User: The target is the large ribosomal subunit protein eL22 from Plasmodiophoridae, with this sequence: MAVTKRKTEKVPAGKKSAVKLSINCEVPVADGIFDMAAFETYLNERIKINGKTGVLGDNVVLSRDGKAVNVQCNIQFSKRYLKYLTQKFLKKHQLRDYIRVIADTKTSYKLKYFSIEKKEDEGK

The starting nanobody, numbered like the target straight along its chain, is: QVQLQESGGGLVQAGGSLRLSCAASGSDIGRFIATWYRQAPGKQREWVATMLSNGKLFYASSVEGRFTLSRDNAKNTVYLQMNSLKPEDTAVYYCNLKRDDNQYWGQGTQVTVSS

Predicted starting complex, target first:
């Protein structure tokens, strides 16, 4: 949500929006460098609901489907926020230099390798 | 371009040891993510161990404590030291090197652990 206050606001009786987001982790999971269980736990602990972490309740439901993590949201939860948390997880586990979070669909990301090591001319 | 040759496989008694080698030519192995996989007959290929280019190591729970992944940059070779081998470790072992969008595979080396 933008910092700018709306001129007219109407608080919905229920959730603001329902959205299902996903992150496909197949590539790094197949090479054993990405721990799906640890990632799911991280999201469960780090997603903020009304300024509080660790209290997802019915507002955000995490699940796995194959090698993807699904985030079913009954409240405002942006795709960009999911990317942010994923990047933080990658940094925490020293994987940020090897794995990037790439948009796959309007509601999904995938994890893909890249390398940011020294330039191509070493080894000559 | 990059070519890989695995070696060091063979027949060994349970409890024994083998060291697999993956020799690379055409590029410096230190620039790659190095991964070993294995595939037993009738099973899907299984991840064994990974070394990131900065040297960080990851092992499958089934081999942790028994297998050690290392490299020798002077010889441009990645090694998988396999100790305390079990019949369940019987498989063809494959070396894989990855960098950016490219990856390279060896032909595989057979490891057979007799009971």
């Amino acid at each position: 949500m933008a910092v700018t206050k709306r001129k007219t606001e109407k608080v919905p009786a229920g959730k603001k929006s329902a959205v299902k987001l996903s992150i496909n982790c197949e590539v790094p999971v197949a090479d054993g460098i990405f721990d799906m269980a640890a990632f799911e736990t991280y999201l469960n602990e780090r997603i903020k609901i009304n300024g509080k972490t660790g209290v997802l309740g019915d507002n955000v439901v995490l699940s796995r489907d194959g090698k993807a993590v699904n985030v079913q949201c009954n409240i405002q939860f942006s795709k960009r926020y999911l990317k942010y948390l994923t990047q933080k997880f990658l940094k925490k586990h020293q994987l940020r230099d090897y794995i990037r979070v790439i948009a796959d669909t309007k509601t999904s990301y995938k994890l893909k390798y890249f390398s940011i090591e020294k330039k191509e001319d070493e080894g000559k | 371009q990059v070519q890989l040759q695995e070696s060091g496989g063979g027949l060994v008694q349970a409890g024994g040891s083998l060291r697999l080698s993956c020799a690379a030519s055409g590029s410096d192995i230190g620039r790659f993510i190095a991964t070993w996989y294995r595939q037993a007959p009738g099973k899907q290929r299984e991840w064994v161990a990974t070394m990131l280019s900065n040297g960080k190591l990851f092992y499958a729970s089934s081999v942790e404590g028994r297998f050690t992944l290392s490299r020798d940059n002077a010889k441009n070779t990645v090694y998988l030291q396999m100790n305390s081998l079990k019949p369940e470790d019987t498989a063809v072992y494959y070396c894989n090197l990855k960098r950016d969008d490219n990856q390279y595979w060896g032909q595989g080396t057979q490891v057979t652990v007799s009971s």

The structures and the binding verdicts here are all computed, and no experiment backs them. The first round has two edits in CDR2: proline in place of Leu52 and leucine in place of Phe58. How does it fare?

Reply: The double variant is expected to be a much weaker binder, so the parent sequence stays as it is. In the parent, Leu52 packs against the target's Ile33 and Tyr98, and Phe58 also rests on Ile33. The variant has no reliable predicted placement, so its new contacts can't be read. Proline's rigid ring may be a poor stand-in for leucine, but the pair doesn't show which edit does the damage.

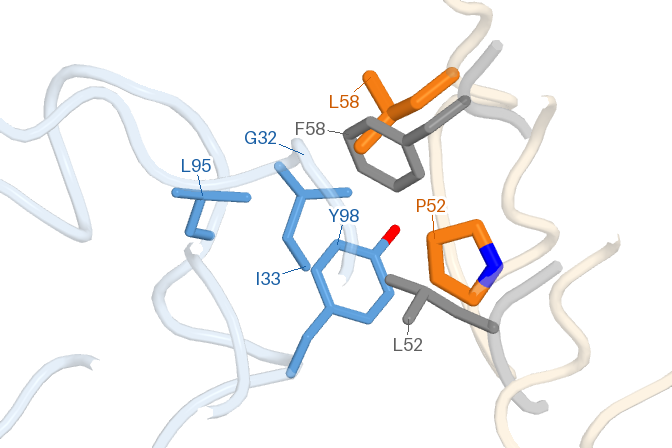
Proline in place of Leu52 and leucine in place of Phe58, with the old side chains gray, the new ones orange and the target's Gly32, Ile33, Leu95 and Tyr98 blue. Dashes in these pictures mark polar contacts in a single prediction; the text goes by what most predictions agree on, which may be fewer bonds.

User: The next round puts glutamate in place of Ile33 in CDR1 and aspartate in place of Asn54 in CDR2. What does that do?

Reply: Computed binding goes down sharply, and neither edit is kept. The binder's Ile33 packs between the target's Tyr98 and Tyr113. Asn54 packs on Tyr98 too, and hydrogen-bonds to it through both backbone and side chain. No trustworthy pose comes out for the variant. A likely factor is that glutamate brings a negative charge to a spot where isoleucine meets two aromatic rings, though the aspartate may share the blame.

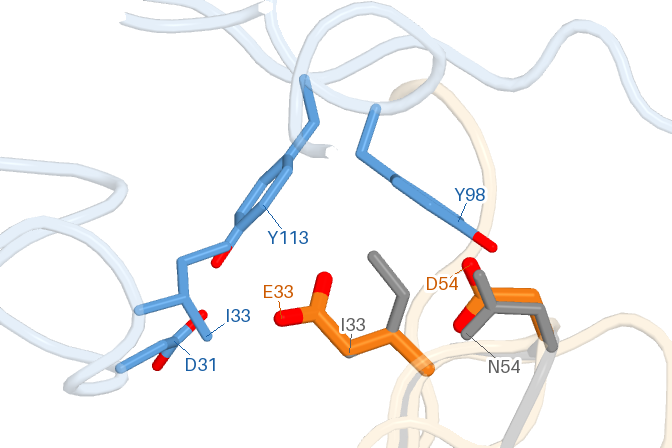
Glutamate in place of Ile33 and aspartate in place of Asn54, laid onto the parent's pose, with the target's Asp31, Ile33, Tyr98 and Tyr113.

User: What if Ile33 becomes an aromatic residue instead, with tyrosine in place of Ile33 as the only edit?

Reply: It is expected to hurt, though less severely than the previous round, and isoleucine stays. Tyr33 still packs on the target's Tyr98 and Tyr113, and its side chain even gains a hydrogen bond to the backbone of Tyr98. Meanwhile, the binder's Asn54 loses its backbone hydrogen bond to that same Tyr98. Perhaps the bulkier ring unsettles its surroundings, since the contacts at position 33 itself look no poorer.

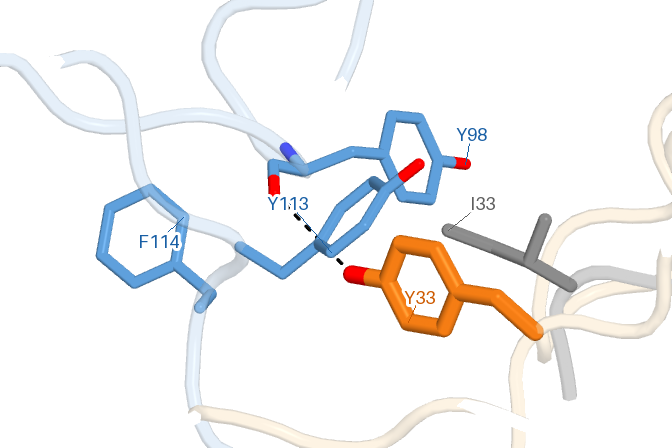
Tyrosine in place of Ile33, beside the target's Tyr98, Tyr113 and Phe114.

User: Now a single edit in CDR2: arginine in place of Ser53.

Reply: This one is expected to be a weaker binder, and the parent sequence is unchanged. Ser53 is a small residue that hydrogen-bonds to the target's Tyr98. The model can't place the arginine variant with confidence, so what replaces that bond is unknown. Arginine's length and charge may simply suit this spot badly.

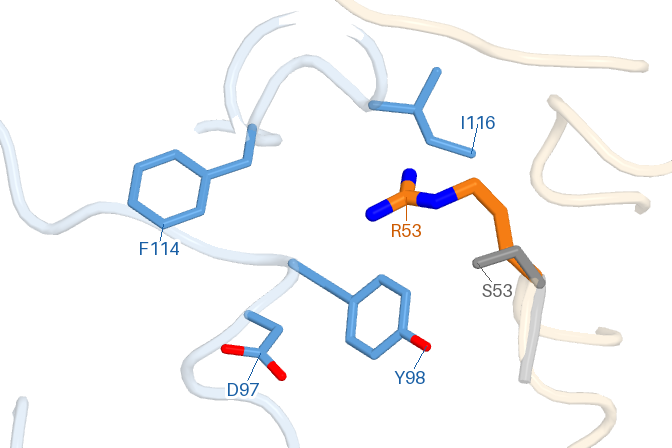
Arginine in place of Ser53, with the target's Asp97, Tyr98, Phe114 and Ile116.

User: Moving to CDR3, the next round has tryptophan in place of Lys98.

Reply: Computed binding falls a long way, so the lysine remains. Lys98 forms a salt bridge with the target's Asp31 and also packs on Tyr113. Tryptophan could offer an aromatic surface to the tyrosine, but it has no positive charge for the aspartate, which probably matters here. The variant's own pose is too uncertain to show more.

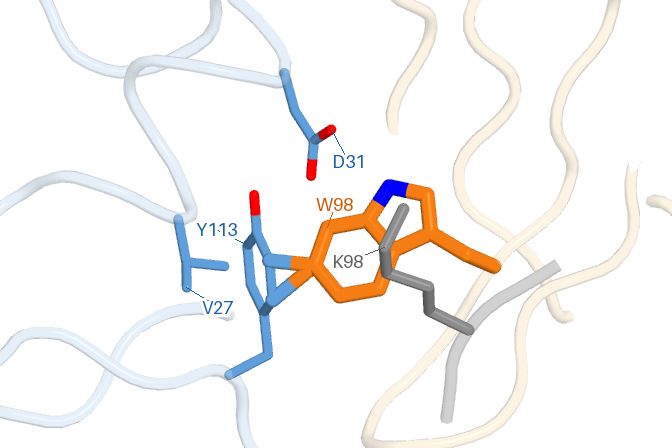
Tryptophan in place of Lys98, near the target's Val27, Asp31 and Tyr113.

User: Back to position 52, this time with tyrosine in place of Leu52. Does a larger side chain work there?

Reply: Not according to the prediction: the edit is expected to hurt badly, and it is dropped. Leu52 lies against the target's Ile33 and Tyr98. Tyrosine is bulkier and may not fit the same space, but with no dependable pose for the variant, that remains a guess.

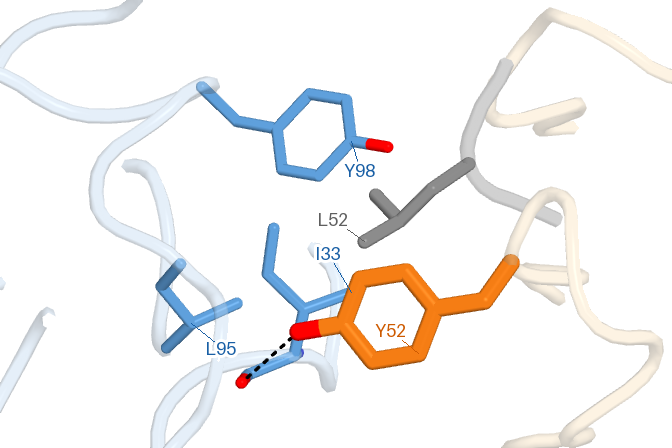
Tyrosine in place of Leu52, with the target's Ile33, Leu95 and Tyr98.

User: Two acidic residues come next, both in CDR2: aspartate in place of Thr50 and aspartate in place of Ser53.

Reply: The pair is expected to be a far weaker binder, and the parent sequence holds. Thr50's side chain hydrogen-bonds to the backbone of the target's Asp31, and it packs on Ile33; Ser53 bonds to Tyr98. The new contacts can't be resolved. One plausible problem is a negative charge at position 50, so close to the target's own Asp31. The separate effect of each edit is unknown.

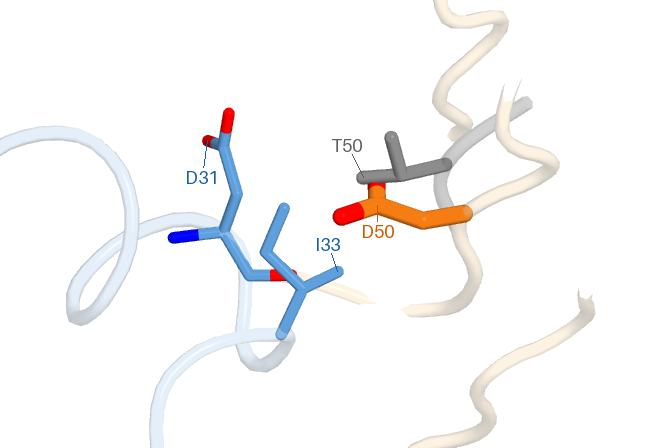
Aspartate in place of Thr50, with the target's Asp31 and Ile33.

User: Then the opposite charge at the same position: arginine in place of Thr50, together with isoleucine in place of Arg31 in CDR1.

Reply: Again computed binding drops steeply, and both edits are left out. The binder's Arg31 packs on the target's Glu120, while Thr50 has the contacts with Asp31 and Ile33 just described. No firm pose emerges for the variant. Arginine is much larger than threonine and may not fit, but the loss of Arg31 could contribute as well.

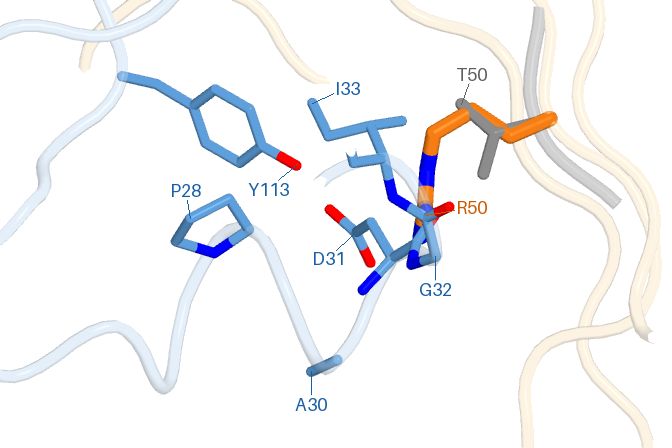
Arginine in place of Thr50, laid onto the parent's pose, with the target's Pro28, Ala30, Asp31, Gly32, Ile33 and Tyr113.

User: The following round pairs arginine in place of Lys56, in CDR2, with asparagine in place of Arg99, in CDR3.

Reply: This pair is expected to help, and both edits are carried forward into the parent sequence. Arg56 keeps what Lys56 had, a side-chain hydrogen bond to the backbone of the target's His93. At position 99, the old arginine packs on Glu117 and forms a salt bridge with it, whereas asparagine only grazes Ile116. On paper that is a loss, so the contacts don't explain the predicted gain, and it can't be assigned to either edit.

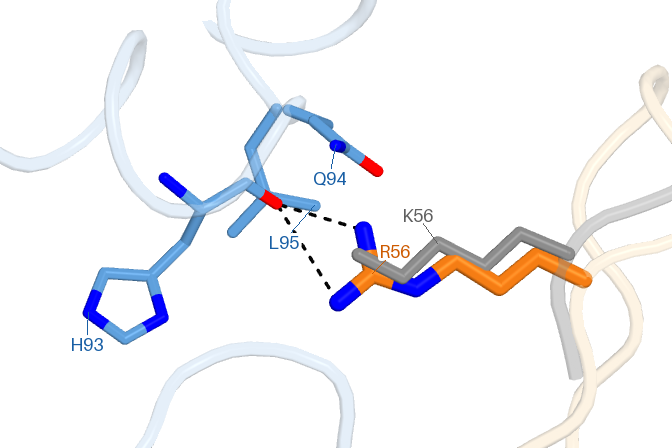
Arginine in place of Lys56, with the target's His93, Gln94 and Leu95.

User: From that new parent, the next round has isoleucine in place of Ser53 and threonine in place of Arg56.

Reply: It is expected to be a much weaker binder, so Ser53 and Arg56 stay. Ile53 trades the hydrogen bond with the target's Tyr98 for packing on Ile116. Thr56 makes no lasting contact, and the bond to the backbone of His93 is gone. Threonine is probably too short to reach it, though the two edits can't be separated.

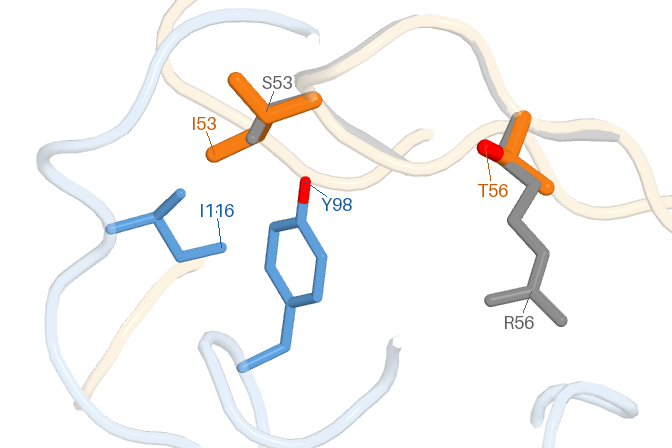
Isoleucine in place of Ser53 and threonine in place of Arg56, with the old binder laid onto the new pose and the target's Tyr98 and Ile116.

User: Next, lysine in place of Thr35, in CDR1, and proline in place of Leu52.

Reply: Computed binding goes down by a wide margin, and the parent is kept. Thr35 has only a glancing contact with the target's Asp31, while Leu52 packs on Ile33 and Tyr98. The variant's pose is unreliable. Losing leucine's packing may be the larger cost, as the parent has more contact there, but this round can't prove it.

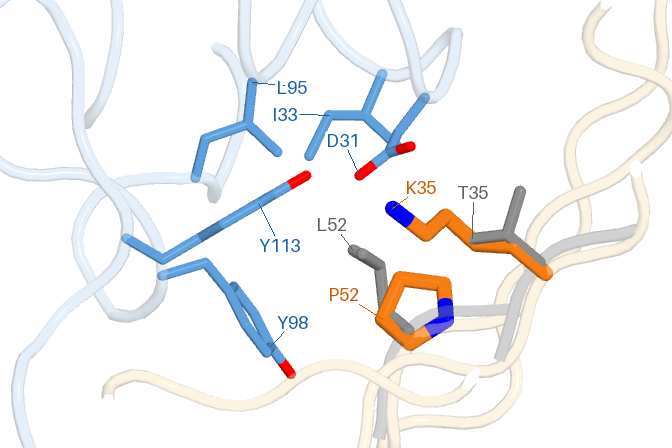
Lysine in place of Thr35 and proline in place of Leu52, laid onto the parent's pose, with the target's Asp31, Ile33, Leu95, Tyr98 and Tyr113.

User: What about lysine in place of Leu52, on its own?

Reply: The lysine is expected to hurt a great deal, and Leu52 stays. With a single edit, the effect does belong to this position. A charged chain is likely a poor match for a place where leucine packs on the target's Ile33 and Tyr98, although the variant has no settled pose to confirm it.

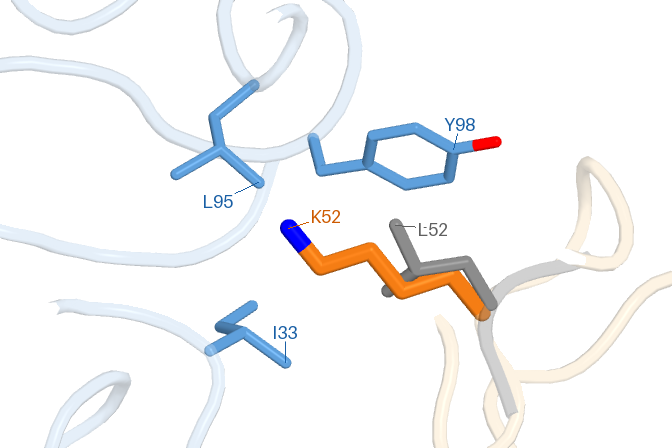
Lysine in place of Leu52, laid onto the parent's pose, with the target's Ile33, Leu95 and Tyr98.

User: Another CDR2 pair follows: proline in place of Leu52 and glycine in place of Ser53.

Reply: The pair is expected to bind far more weakly, and neither edit is kept. Here the contacts are readable. Pro52 still packs on the target's Tyr98 but no longer on Ile33. Gly53 has no side chain to replace serine's hydrogen bond to Tyr98, and the neighboring Asn54 loses its backbone bond to that tyrosine. These combined losses probably account for the drop.

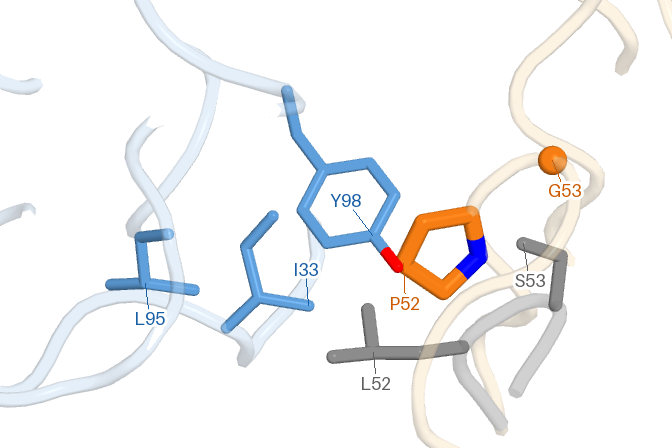
Proline in place of Leu52 and glycine in place of Ser53, with the target's Ile33, Leu95 and Tyr98.

User: And proline one position along, in place of Ser53, as a single edit?

Reply: Computed binding goes up, and Pro53 joins the parent sequence. Serine's hydrogen bond to the target's Tyr98 is given up, and proline packs on that same residue instead. Proline's compact, nonpolar ring may suit the aromatic side chain better than the small polar serine does.

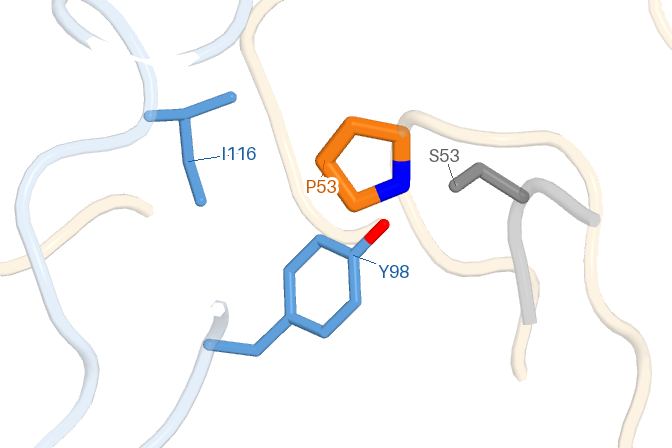
Proline in place of Ser53, with the target's Tyr98 and Ile116.

User: The next round tries arginine in place of Gly30, in CDR1, and isoleucine in place of Leu52.

Reply: The prediction hardly moves, so the parent sequence is retained. Ile52 keeps leucine's packing on the target's Ile33 and Tyr98, as might be expected from a side chain of similar size and greasiness. Gly30 touches nothing steadily; Arg30 packs on Lys118 and Lys119, but its charge sits close to the like charge of Lys118.

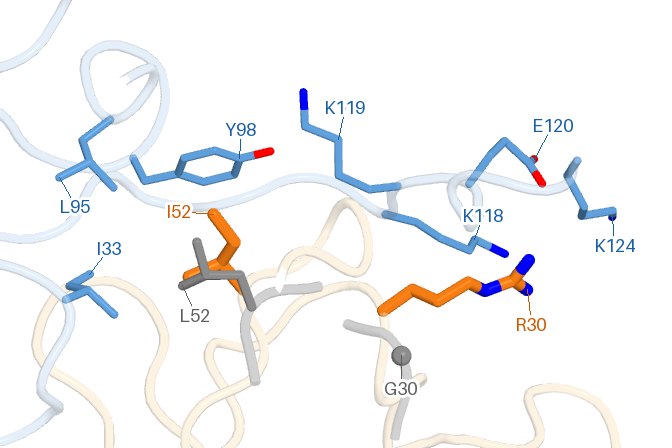
Isoleucine in place of Leu52 and arginine in place of Gly30, with the target's Ile33, Leu95, Tyr98, Lys118, Lys119, Glu120 and Lys124.

User: Two more CDR1 edits: leucine in place of Gly30 and tyrosine in place of Phe32.

Reply: Computed binding stays level, and neither edit is adopted. Neither original residue has a steady contact with the target. Leu30 finds none either, and Tyr32 just brushes Ile116. The binder's Lys98 additionally packs on Asp31. Both positions probably lie too far toward the edge of the interface to matter much.

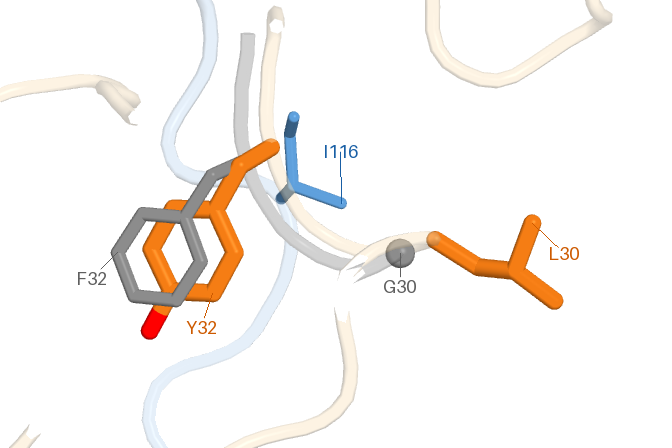
Tyrosine in place of Phe32 and leucine in place of Gly30, with the target's Ile116.

User: Then tyrosine in place of Phe58, in CDR2, and asparagine in place of Lys98, in CDR3.

Reply: Together they are expected to make a weaker binder, and the parent stays. Tyr58 still packs on the target's Ile33. Asn98 still packs on Tyr113 but, being uncharged, can't form the salt bridge with Asp31. New contacts appear elsewhere: Tyr37 bonds to the backbone of Ala30, and Arg56 bonds to Gln94 and packs on it. They don't seem to make up for the lost charge pairing, the likeliest cause.

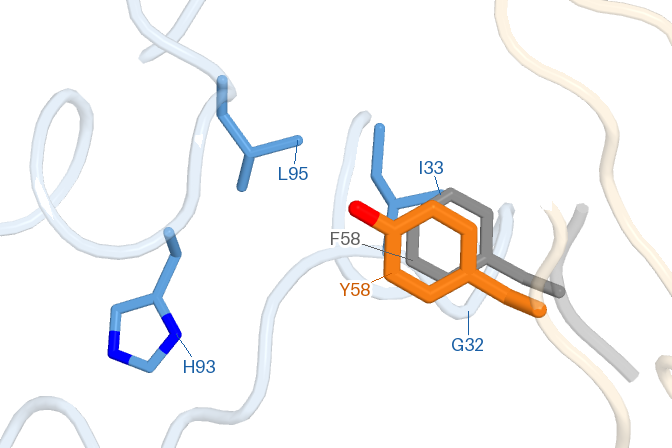
Tyrosine in place of Phe58, with the target's Gly32, Ile33, His93 and Leu95.

User: Next come arginine in place of Gly30 and glycine in place of Asp100, in CDR3.

Reply: This round is expected to help, and both edits enter the parent sequence. Asp100's side chain hydrogen-bonds to the backbone of the target's Ser115 and packs on that residue. Gly100 instead forms a backbone-to-backbone hydrogen bond with Phe114, and the binder's Asn99 gains a bond to the backbone of Ile116. Arg30 has no steady contact, so the rearranged CDR3 is the likelier source of the gain, though the pair leaves that open.

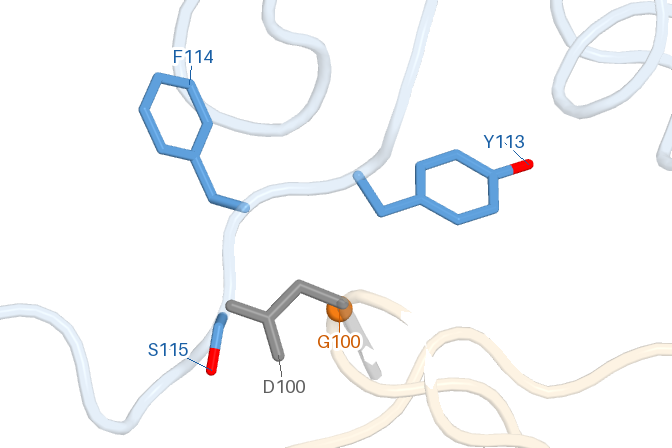
Glycine in place of Asp100, with the target's Tyr113, Phe114 and Ser115.

User: Which design stands at the end, and how does it compare with the start?

Reply: The last parent sequence is the overall best, and it is expected to be a far stronger binder than the starting nanobody. It carries Arg30, Pro53, Arg56, Asn99 and Gly100: QVQLQESGGGLVQAGGSLRLSCAASGSDIRRFIATWYRQAPGKQREWVATMLPNGRLFYASSVEGRFTLSRDNAKNTVYLQMNSLKPEDTAVYYCNLKNGDNQYWGQGTQVTVSS

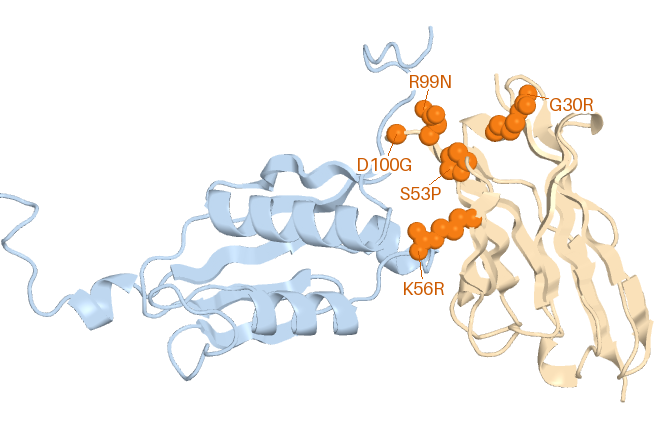
The whole final complex, with the target pale blue, the binder pale orange and the side chains that differ from the start shown as orange spheres.

User: So what does this target want from a binder?

Reply: The predictions favor a greasy, well-fitted center with polar anchors around it. At position 52, leucine or isoleucine suits the target's Ile33 and Tyr98; tyrosine and lysine are each predicted to hurt badly, and proline does poorly in every pair that includes it. Position 33 favors isoleucine over tyrosine, and probably over glutamate. Position 53 favors compact proline against Tyr98, not arginine.

Position 98 needs a positive charge for the target's Asp31: tryptophan fails there on its own, and asparagine does so within a pair. Thr50 is best left alone, since aspartate and arginine both come with steep predicted losses, though each has a partner edit. Position 56 seems to want a long side chain that reaches the backbone of His93, as lysine and arginine do. Asn54, which bonds to and packs on Tyr98, is also worth keeping, although its only replacement is tested alongside another edit.

In CDR3, Asn99 and Gly100 appear in predicted gains, but always with a partner, so their individual value is uncertain. Tyr37 and Trp47, which bond to Asp31, and Asp101, which pairs with the target's Lys112, are never varied; their contacts are a reason to keep them. Position 30 seems tolerant. Above all, avoid placing bulk or charge where the binder packs closely on Ile33 and Tyr98.